Side-chain swaps in a nanobody against a predicted Legionella transcriptional regulator

The target is a predicted transcriptional regulator from Legionella, possibly just one domain of it: MITNESKEALAYLESLIGKKPTLGDHLLAIRQGEEMTQAAFAKQLGVSRHYLCDIEHNRRYVSPKAAAEFADKLGYSSKQFVRLCLQDMLNREGLDLLVDIQSAA

The starting nanobody, numbered sequentially along its chain, is: EVQLVESGGGLVQTGDSLRLSCAASGSDEIPLAMAWFRQAPGKQRELVARVGLLGRTTYADFAKVRFTISRDTAKQTVYLQMSSLRPEDTAVYYCAVKQLLGDYWGQGTQVTVSS

Predicted complex (target, then binder):
């Protein structure tokens, strides 16, 4: 089901082409692709809707530990979510660096 | 930079079943969705089915009854189980992966259904 709010979110995501997306942008893209409300997705992540809203609007940073927990709750790679979290931090600081993560030996 | 390796196509007879597989590798981006498309000679490429990260599926009308899409997130692999195949299902079947900043396509695998 597509709402006016979903249409606006999809337009925003399309505007990111050629830009450096945040972790919140990735979470918004996941939520939109699953056609979930913020409330339902927040419940999936184990956070309040308000907290998720702040993340999606780039008003709140996500710690590497929280990013790993989100990945676990989504059934996805914690390593990839932590990489995206750290890349977001570097991008916001204006540092032109790429993050690569390896598991500790 | 995503690499998609498709398999499972071939020549079969009307009424047969086939299972297509597509494995994705080579990207650190989240695969928001994986999908199968098909293109018959002289026609436009059309969606067959897609599956999201959390398992939500969407099917084309012609596929709803006879085809099943599934995803193995650990292997980054998508499958298309095709049953009761008909000559009109003859096409090149393409695997696709949707990521935030772009879509990626496999080379396609031919499925031919004879009378």
């Amino acid at each position: 089901m597509i709402t006016n709010e979903s249409k606006e979110a999809l337009a925003y995501l399309e505007s990111l082409i050629g830009k450096k997306p945040t972790l919140g942008d990735h979470l918004l893209a996941i939520r939109q692709g699953e056609e979930m409300t913020q409330a339902a997705f927040a419940k999936q992540l184990g956070v309040s809707r308000h907290y998720l809203c702040d993340i999606e609007h780039n008003r709140r940073y996500v710690s590497p530990k929280a990013a790993a927990e989100f990945a676990d709750k989504l059934g996805y790679s914690s390593k990839q979510f932590v990489r995206l979290c750290l890349q977001d931090m570097l991008n916001r600081e204006g540092l032109d660096l790429l993050v690569d993560i390896q598991s500790a030996a | 930079e995503v690499q998609l390796v498709e398999s499972g196509g071939g020549l079969v007879q009307t009424g047969d079943s086939l299972r297509l597989s597509c494995a994705a590798s080579g990207s650190d981006e989240i695969p928001l969705a994986m999908a199968w498309f098909r293109q018959a000679p002289g026609k436009q490429r059309e969606l067959v089915a897609r599956v999201g990260l959390l398992g939500r599926t969407t099917y084309a009308d012609f596929a709803k009854v006879r085809f099943t899409i599934s995803r193995d997130t650990a292997k980054q692999t998508v499958y298309l189980q095709m049953s009761s195949l008909r000559p009109e299902d003859t096409a090149v079947y393409y695997c696709a992966v949707k990521q935030l900043l772009g879509d990626y396509w496999g080379q396609g695998t031919q499925v031919t259904v004879s009378s």

All structures and binding effects described here are computed predictions, and none has been measured.

With the starting nanobody as the template, what happens when L100I moves the branch point of a side chain in the binder's CDR3 loop?

Prediction: The mutant ranks lower, and the template stays. Leu100 rests against the target's Pro21 and His26, but with isoleucine the complex cannot be modelled reliably, so there are no new contacts to explain the drop.

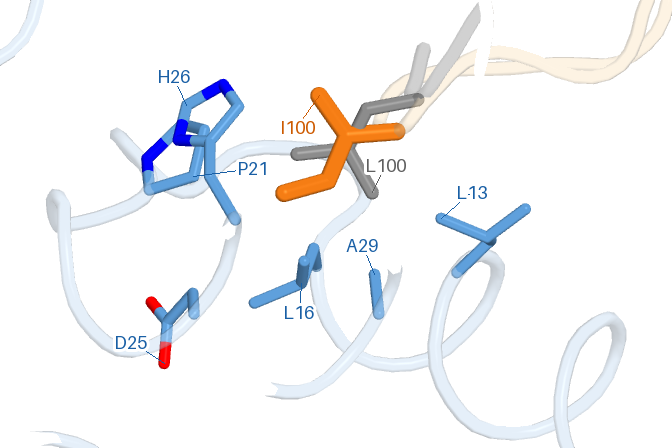
L100I near target Leu16, Pro21, Asp25 and His26, with the old side chain gray, the new one orange and the target's residues blue. Throughout, dashed lines are the polar contacts of just the one model drawn; the text follows the consensus of the predictions, so the two can differ.

What does G55P do, exchanging glycine for proline in the binder's CDR2?

Prediction: Predicted binding is greatly reduced, and the swap is dropped. Gly55 only grazes the target's Glu34, and the mutant finds no dependable placement. Glycine allows backbone angles that proline's ring forbids, so the swap may distort a loop whose neighboring residues hydrogen-bond to Glu34.

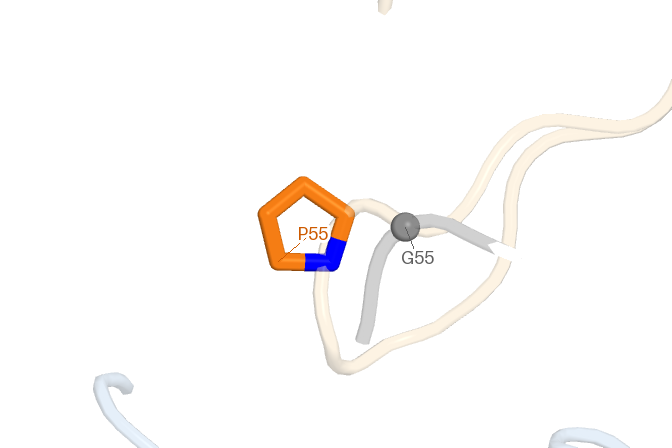
G55P, with no target residue near enough to be drawn.

How does L53W fare, bringing a large aromatic ring into CDR2?

Prediction: It comes out behind the template in the prediction and is set aside. Leu53 lies against the target's Ile30 and Tyr76, and its backbone hydrogen-bonds to Glu34. With tryptophan, the binding arrangement becomes uncertain. Both side chains are hydrophobic, so the likely difficulty is size or shape.

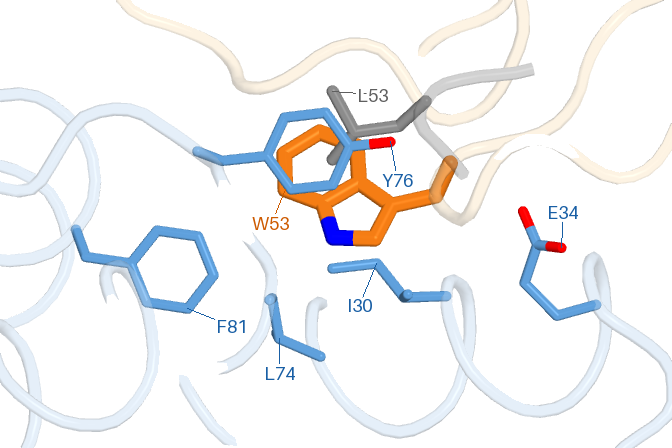
L53W among target Ile30, Glu34, Leu74, Tyr76 and Phe81.

What follows from P31F, which puts phenylalanine in place of proline in CDR1?

Prediction: Predicted binding is improved, and this mutant becomes the template. Pro31 leans on the target's Tyr76, whereas Phe31 makes a backbone hydrogen bond to it. The binder's framework residue Gln76 gains a hydrogen bond to that tyrosine as well. Proline has no backbone NH and restricts the chain, so the benefit may owe more to freeing the backbone than to adding an aromatic ring.

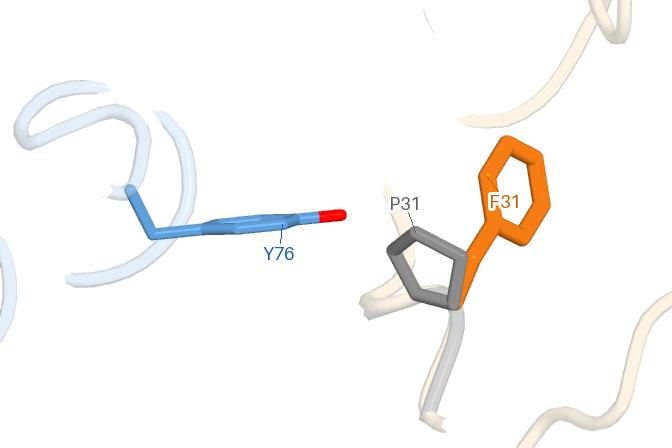
P31F beside target Tyr76.

With Phe31 in place, what is the effect of L101F in CDR3?

Prediction: Predicted binding is essentially unchanged, so Leu101 stays. Leucine touches the target's Leu16 and Pro21. Phenylalanine keeps these and reaches Ile17, while the binder's Leu53 picks up target Leu74. This nonpolar patch seems to have room for a larger group, but more contact does not automatically mean a better design.

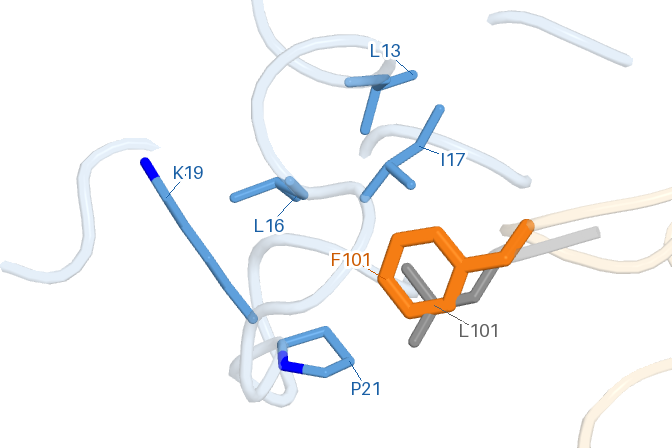
L101F near target Leu13, Leu16, Ile17 and Pro21.

What does L100I do when the template carries Phe31?

Prediction: The mutant ranks higher and becomes the template. In this background Leu100 already meets the target's Leu16, Pro21, Asp25 and His26, and Ile100 keeps them all while adding Ala29. The same swap ranked lower in the starting nanobody, which differs only at position 31. A plausible reading is that Phe31 shifts how the binder sits, letting isoleucine's shape fit. A swap's value can depend on the rest of the design.

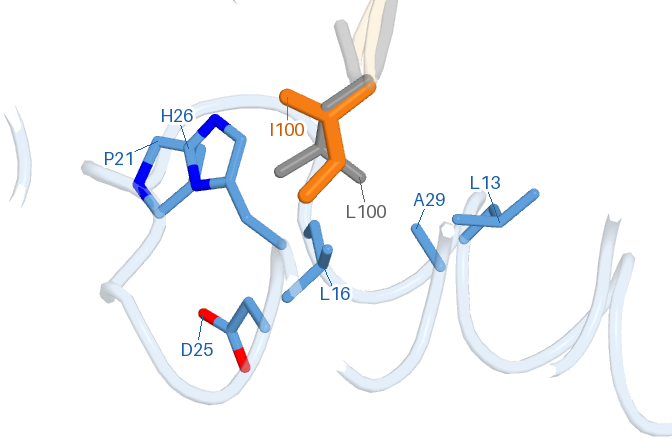
L100I near target Leu16, Pro21, Asp25, His26 and Ala29.

On the template with Phe31 and Ile100, how does the CDR3 swap L101P turn out?

Prediction: It falls far behind in the prediction and is discarded. Leu101 covers the target's Leu16 and Pro21, while the proline mutant yields no trustworthy complex. Since phenylalanine is tolerated here, the position apparently accepts more than one hydrophobic shape. Proline may be too short to cover the patch, or may bend the loop away from it.

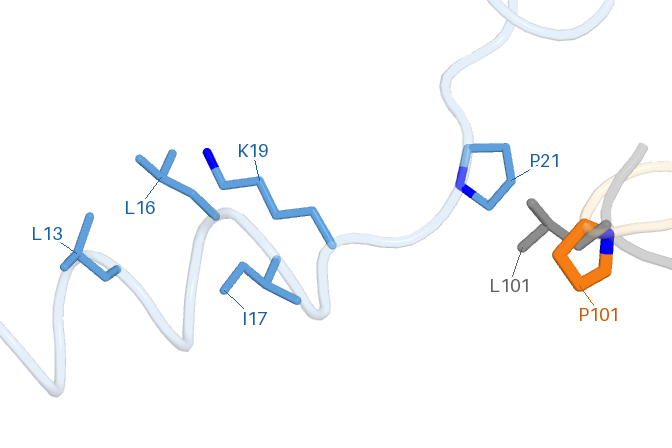
L101P near target Leu16, Ile17 and Pro21.

What about I100R, which places a long, positively charged side chain in CDR3?

Prediction: Predicted binding is sharply reduced, and Ile100 stays. Arginine retains the target's Pro21 and Ala29 but gives up Leu16, Asp25 and His26, forming no salt bridge with the nearby aspartate. Elsewhere, binder Phe37 leaves target Ile2 and binder Arg56 leaves Glu34. Binder Asp28 also moves away from the like charge of the target's Asp100, which evidently does not compensate. The site seems to suit a compact nonpolar group better than a long charged one.

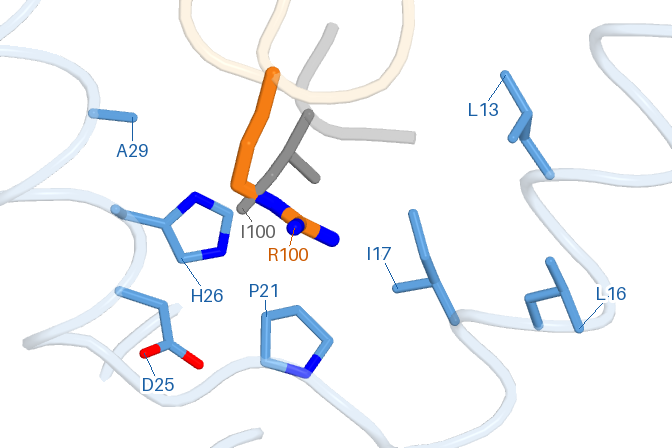
I100R near target Leu16, Pro21, Asp25, His26 and Ala29.

Where does D103M land, trading an acid for a flexible nonpolar side chain in CDR3?

Prediction: It ranks about level with the template and is not adopted. Asp103 touches Ile2, near the target's N-terminus, but methionine makes no lasting contact with the target. The binder's Phe37, Ala96 and Lys98 lose Ile2 too. That so much can be shed at no clear cost suggests that this end of the target contributes little.

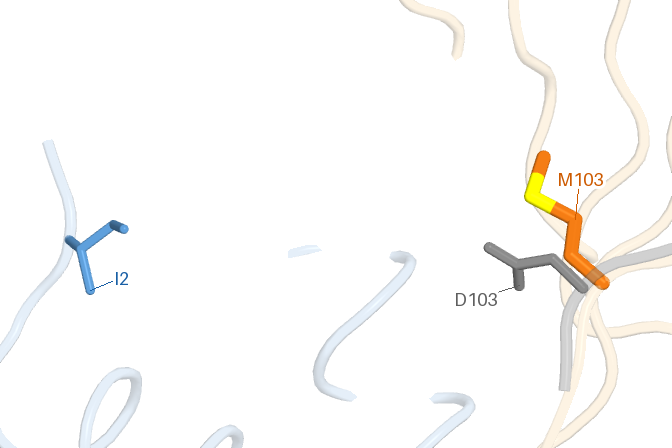
D103M beside target Ile2.

What comes of D28N, which removes a negative charge from CDR1 while keeping nearly the same shape?

Prediction: The ranking is much the same, so Asp28 remains. Both residues make a backbone hydrogen bond to the target's Gln80 and lie against Arg83. Asparagine removes the like-charge pairing with the target's Asp100. That repulsion may be weak, or relieving it may be offset by losing attraction to Arg83.

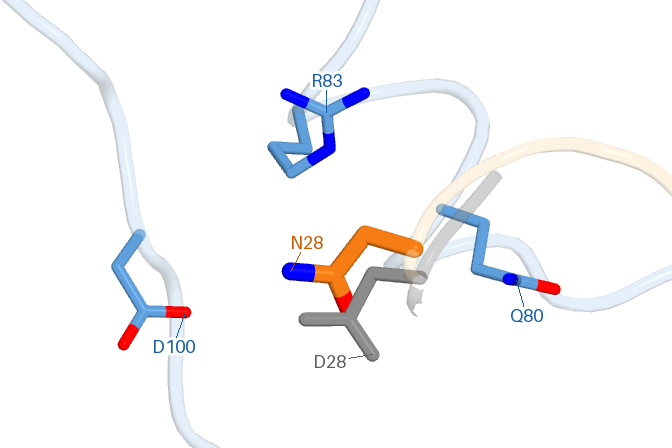
D28N near target Gln80, Arg83 and Asp100.

How does L53W behave in CDR2 now that the template has Phe31 and Ile100?

Prediction: The mutant ranks far lower, and Leu53 is kept. Leucine still sits against the target's Ile30 and Tyr76 with its backbone bonded to Glu34, and tryptophan again leaves the complex poorly defined. Unlike L100I, this swap trails in both backgrounds, which strengthens the inference that the space is too tight for so large a ring.

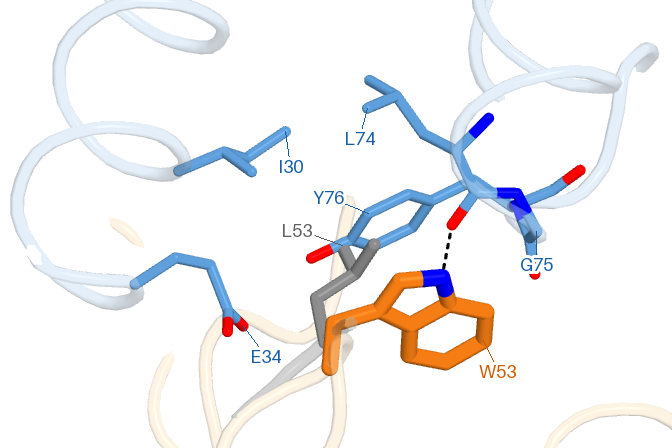
L53W near target Ile30, Glu34, Leu74 and Tyr76.

What is the result of I100H, which puts a polar ring in CDR3?

Prediction: It comes out well behind in the prediction and is not kept. Ile100 spans the target surface from Leu16 and Pro21 to Asp25, His26 and Ala29, whereas the histidine mutant cannot be placed with confidence. Taken with arginine, this suggests that the position favors an aliphatic side chain, even with polar target residues alongside.

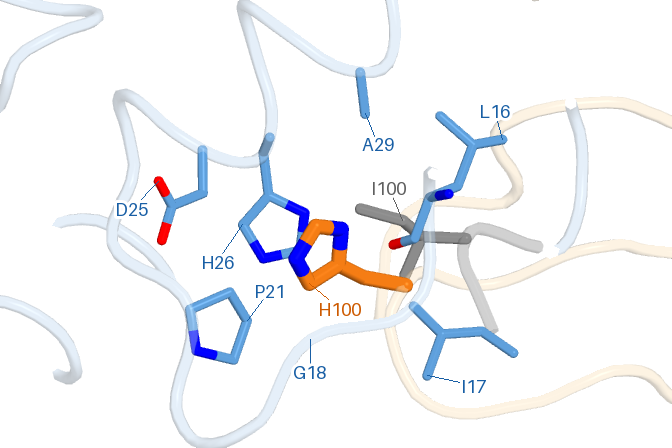
I100H near target Leu16, Pro21, Asp25, His26 and Ala29.

How does the design respond to L54R, a positive charge in CDR2?

Prediction: Predicted binding is strongly reduced, so the template stands. Leu54 touches the target's Glu34 and Leu74 and hydrogen-bonds to Glu34 through its backbone. Arginine could in principle pair with that glutamate, but no reliable complex emerges. Losing the nonpolar fit against Leu74 is one possible cause.

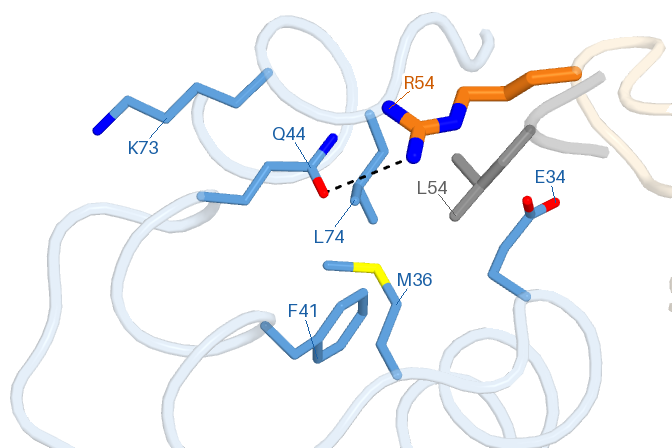
L54R near target Glu34, Met36, Gln44 and Leu74.

And what of L54Q, a polar but uncharged side chain at the same position?

Prediction: This mutant also ranks far lower, and Leu54 stays. Glutamine keeps the contact and backbone bond with the target's Glu34 and adds a hydrogen bond to Gln44, but it loses Leu74. Elsewhere, binder Asp28 gains a salt bridge to Arg83 and Ile100 reaches Leu13, while Phe37 and Ala96 lose Ile2 and Arg56 loses Glu34. The results for arginine and glutamine together suggest that nonpolar contact with Leu74 is worth more than new polar bonds.

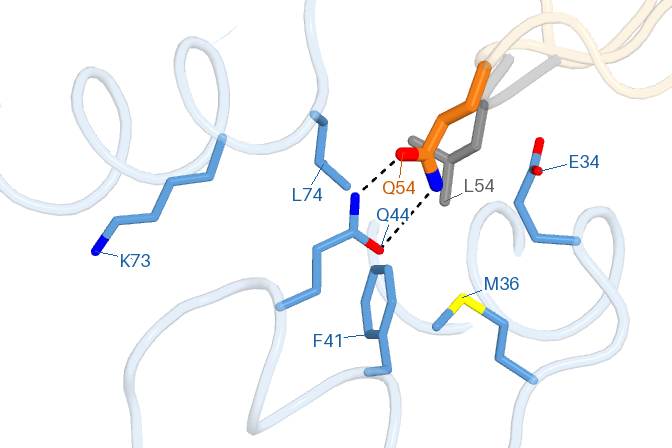
L54Q near target Glu34, Met36, Gln44 and Leu74.

What happens with G52K, which adds a long, positively charged side chain to CDR2?

Prediction: The mutant comes out ahead in the prediction and becomes the template. Gly52 hardly reaches the target's Glu34. Lys52 lies along that residue and hydrogen-bonds to the backbone of Gly33. Meanwhile the binder's Arg56 loses its contacts with Glu34 and Glu35, including the salt bridge to Glu35. Lysine probably fills unused space at the end of a target helix, where exposed backbone carbonyls welcome a positive hydrogen-bond donor, and this seems to outweigh the lost bridge.

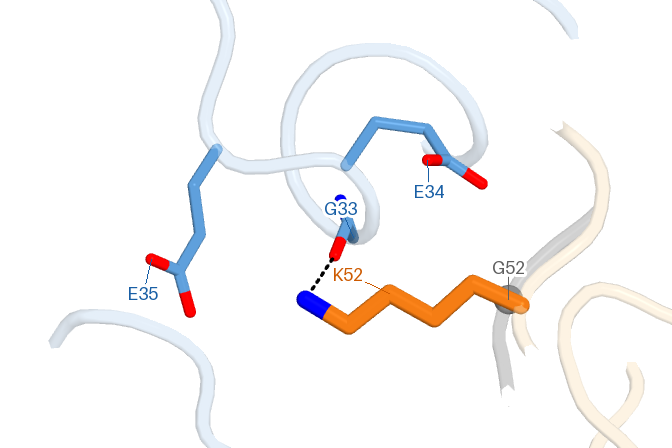
G52K beside target Gly33, Glu34 and Glu35.

With Lys52 added to the template, what does L32E do by introducing an acid into CDR1?

Prediction: Predicted binding is about unchanged, and Leu32 is retained. Leucine contacts the target's Ala29 and Ile30. Glutamate keeps Ala29, loses Ile30 and comes near the like-charged Glu5. The binder's Ile100 trades Leu16 for Leu13, while Phe37 loses Ile2 and Arg50 loses Thr3. These mostly unfavorable-looking changes do not explain why the ranking holds.

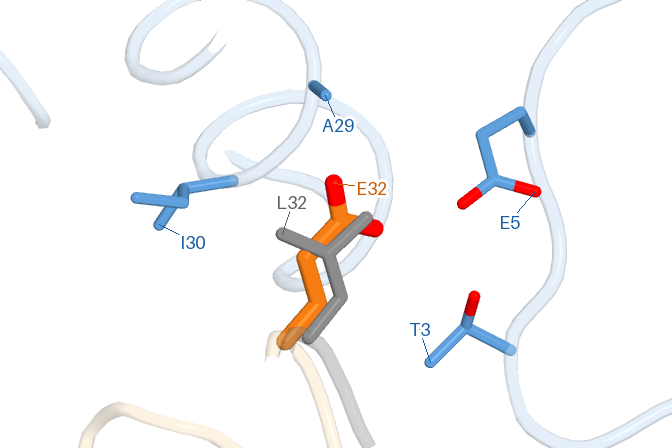
L32E near target Thr3, Glu5, Ala29 and Ile30.

The best design overall carries P31F+G52K+L100I. It ranks far higher than the starting nanobody, and its interface is predicted with confidence.

Its sequence is: EVQLVESGGGLVQTGDSLRLSCAASGSDEIFLAMAWFRQAPGKQRELVARVKLLGRTTYADFAKVRFTISRDTAKQTVYLQMSSLRPEDTAVYYCAVKQILGDYWGQGTQVTVSS

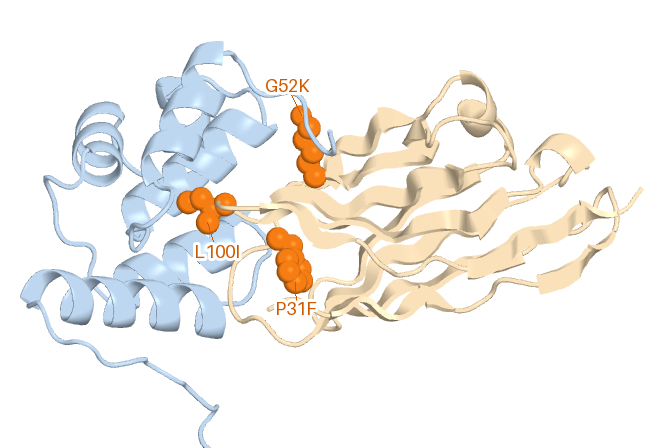
The whole final complex, with the target pale blue, the binder pale orange and the side chains that differ from the start as orange spheres.

What, then, does this target want from a binder? The predictions favor nonpolar side chains of the right size on its hydrophobic patches. In CDR3, that means an aliphatic residue at 100 against target Leu16, Pro21, His26 and Ala29, with isoleucine preferred once Phe31 is present, and leucine or phenylalanine at 101. In CDR2, it means Leu53 against target Ile30 and Tyr76, and Leu54 against Leu74. The binder's own Ile30 also sits against target His26, Tyr76, Phe81 and Leu84, though no swap tests it.

Around these patches, the predictions favor well-placed hydrogen bonds: from the backbone of Phe31 and from binder Gln76 to target Tyr76, from the backbone of 53 and 54 to Glu34, and from Lys52 to Gly33. Binder positions 28, 32 and 103 each tolerate the one swap tried, and contacts with the target's N-terminus appear dispensable. The predictions weigh against proline at 55 or 101, tryptophan at 53, arginine or glutamine at 54, and arginine or histidine at 100.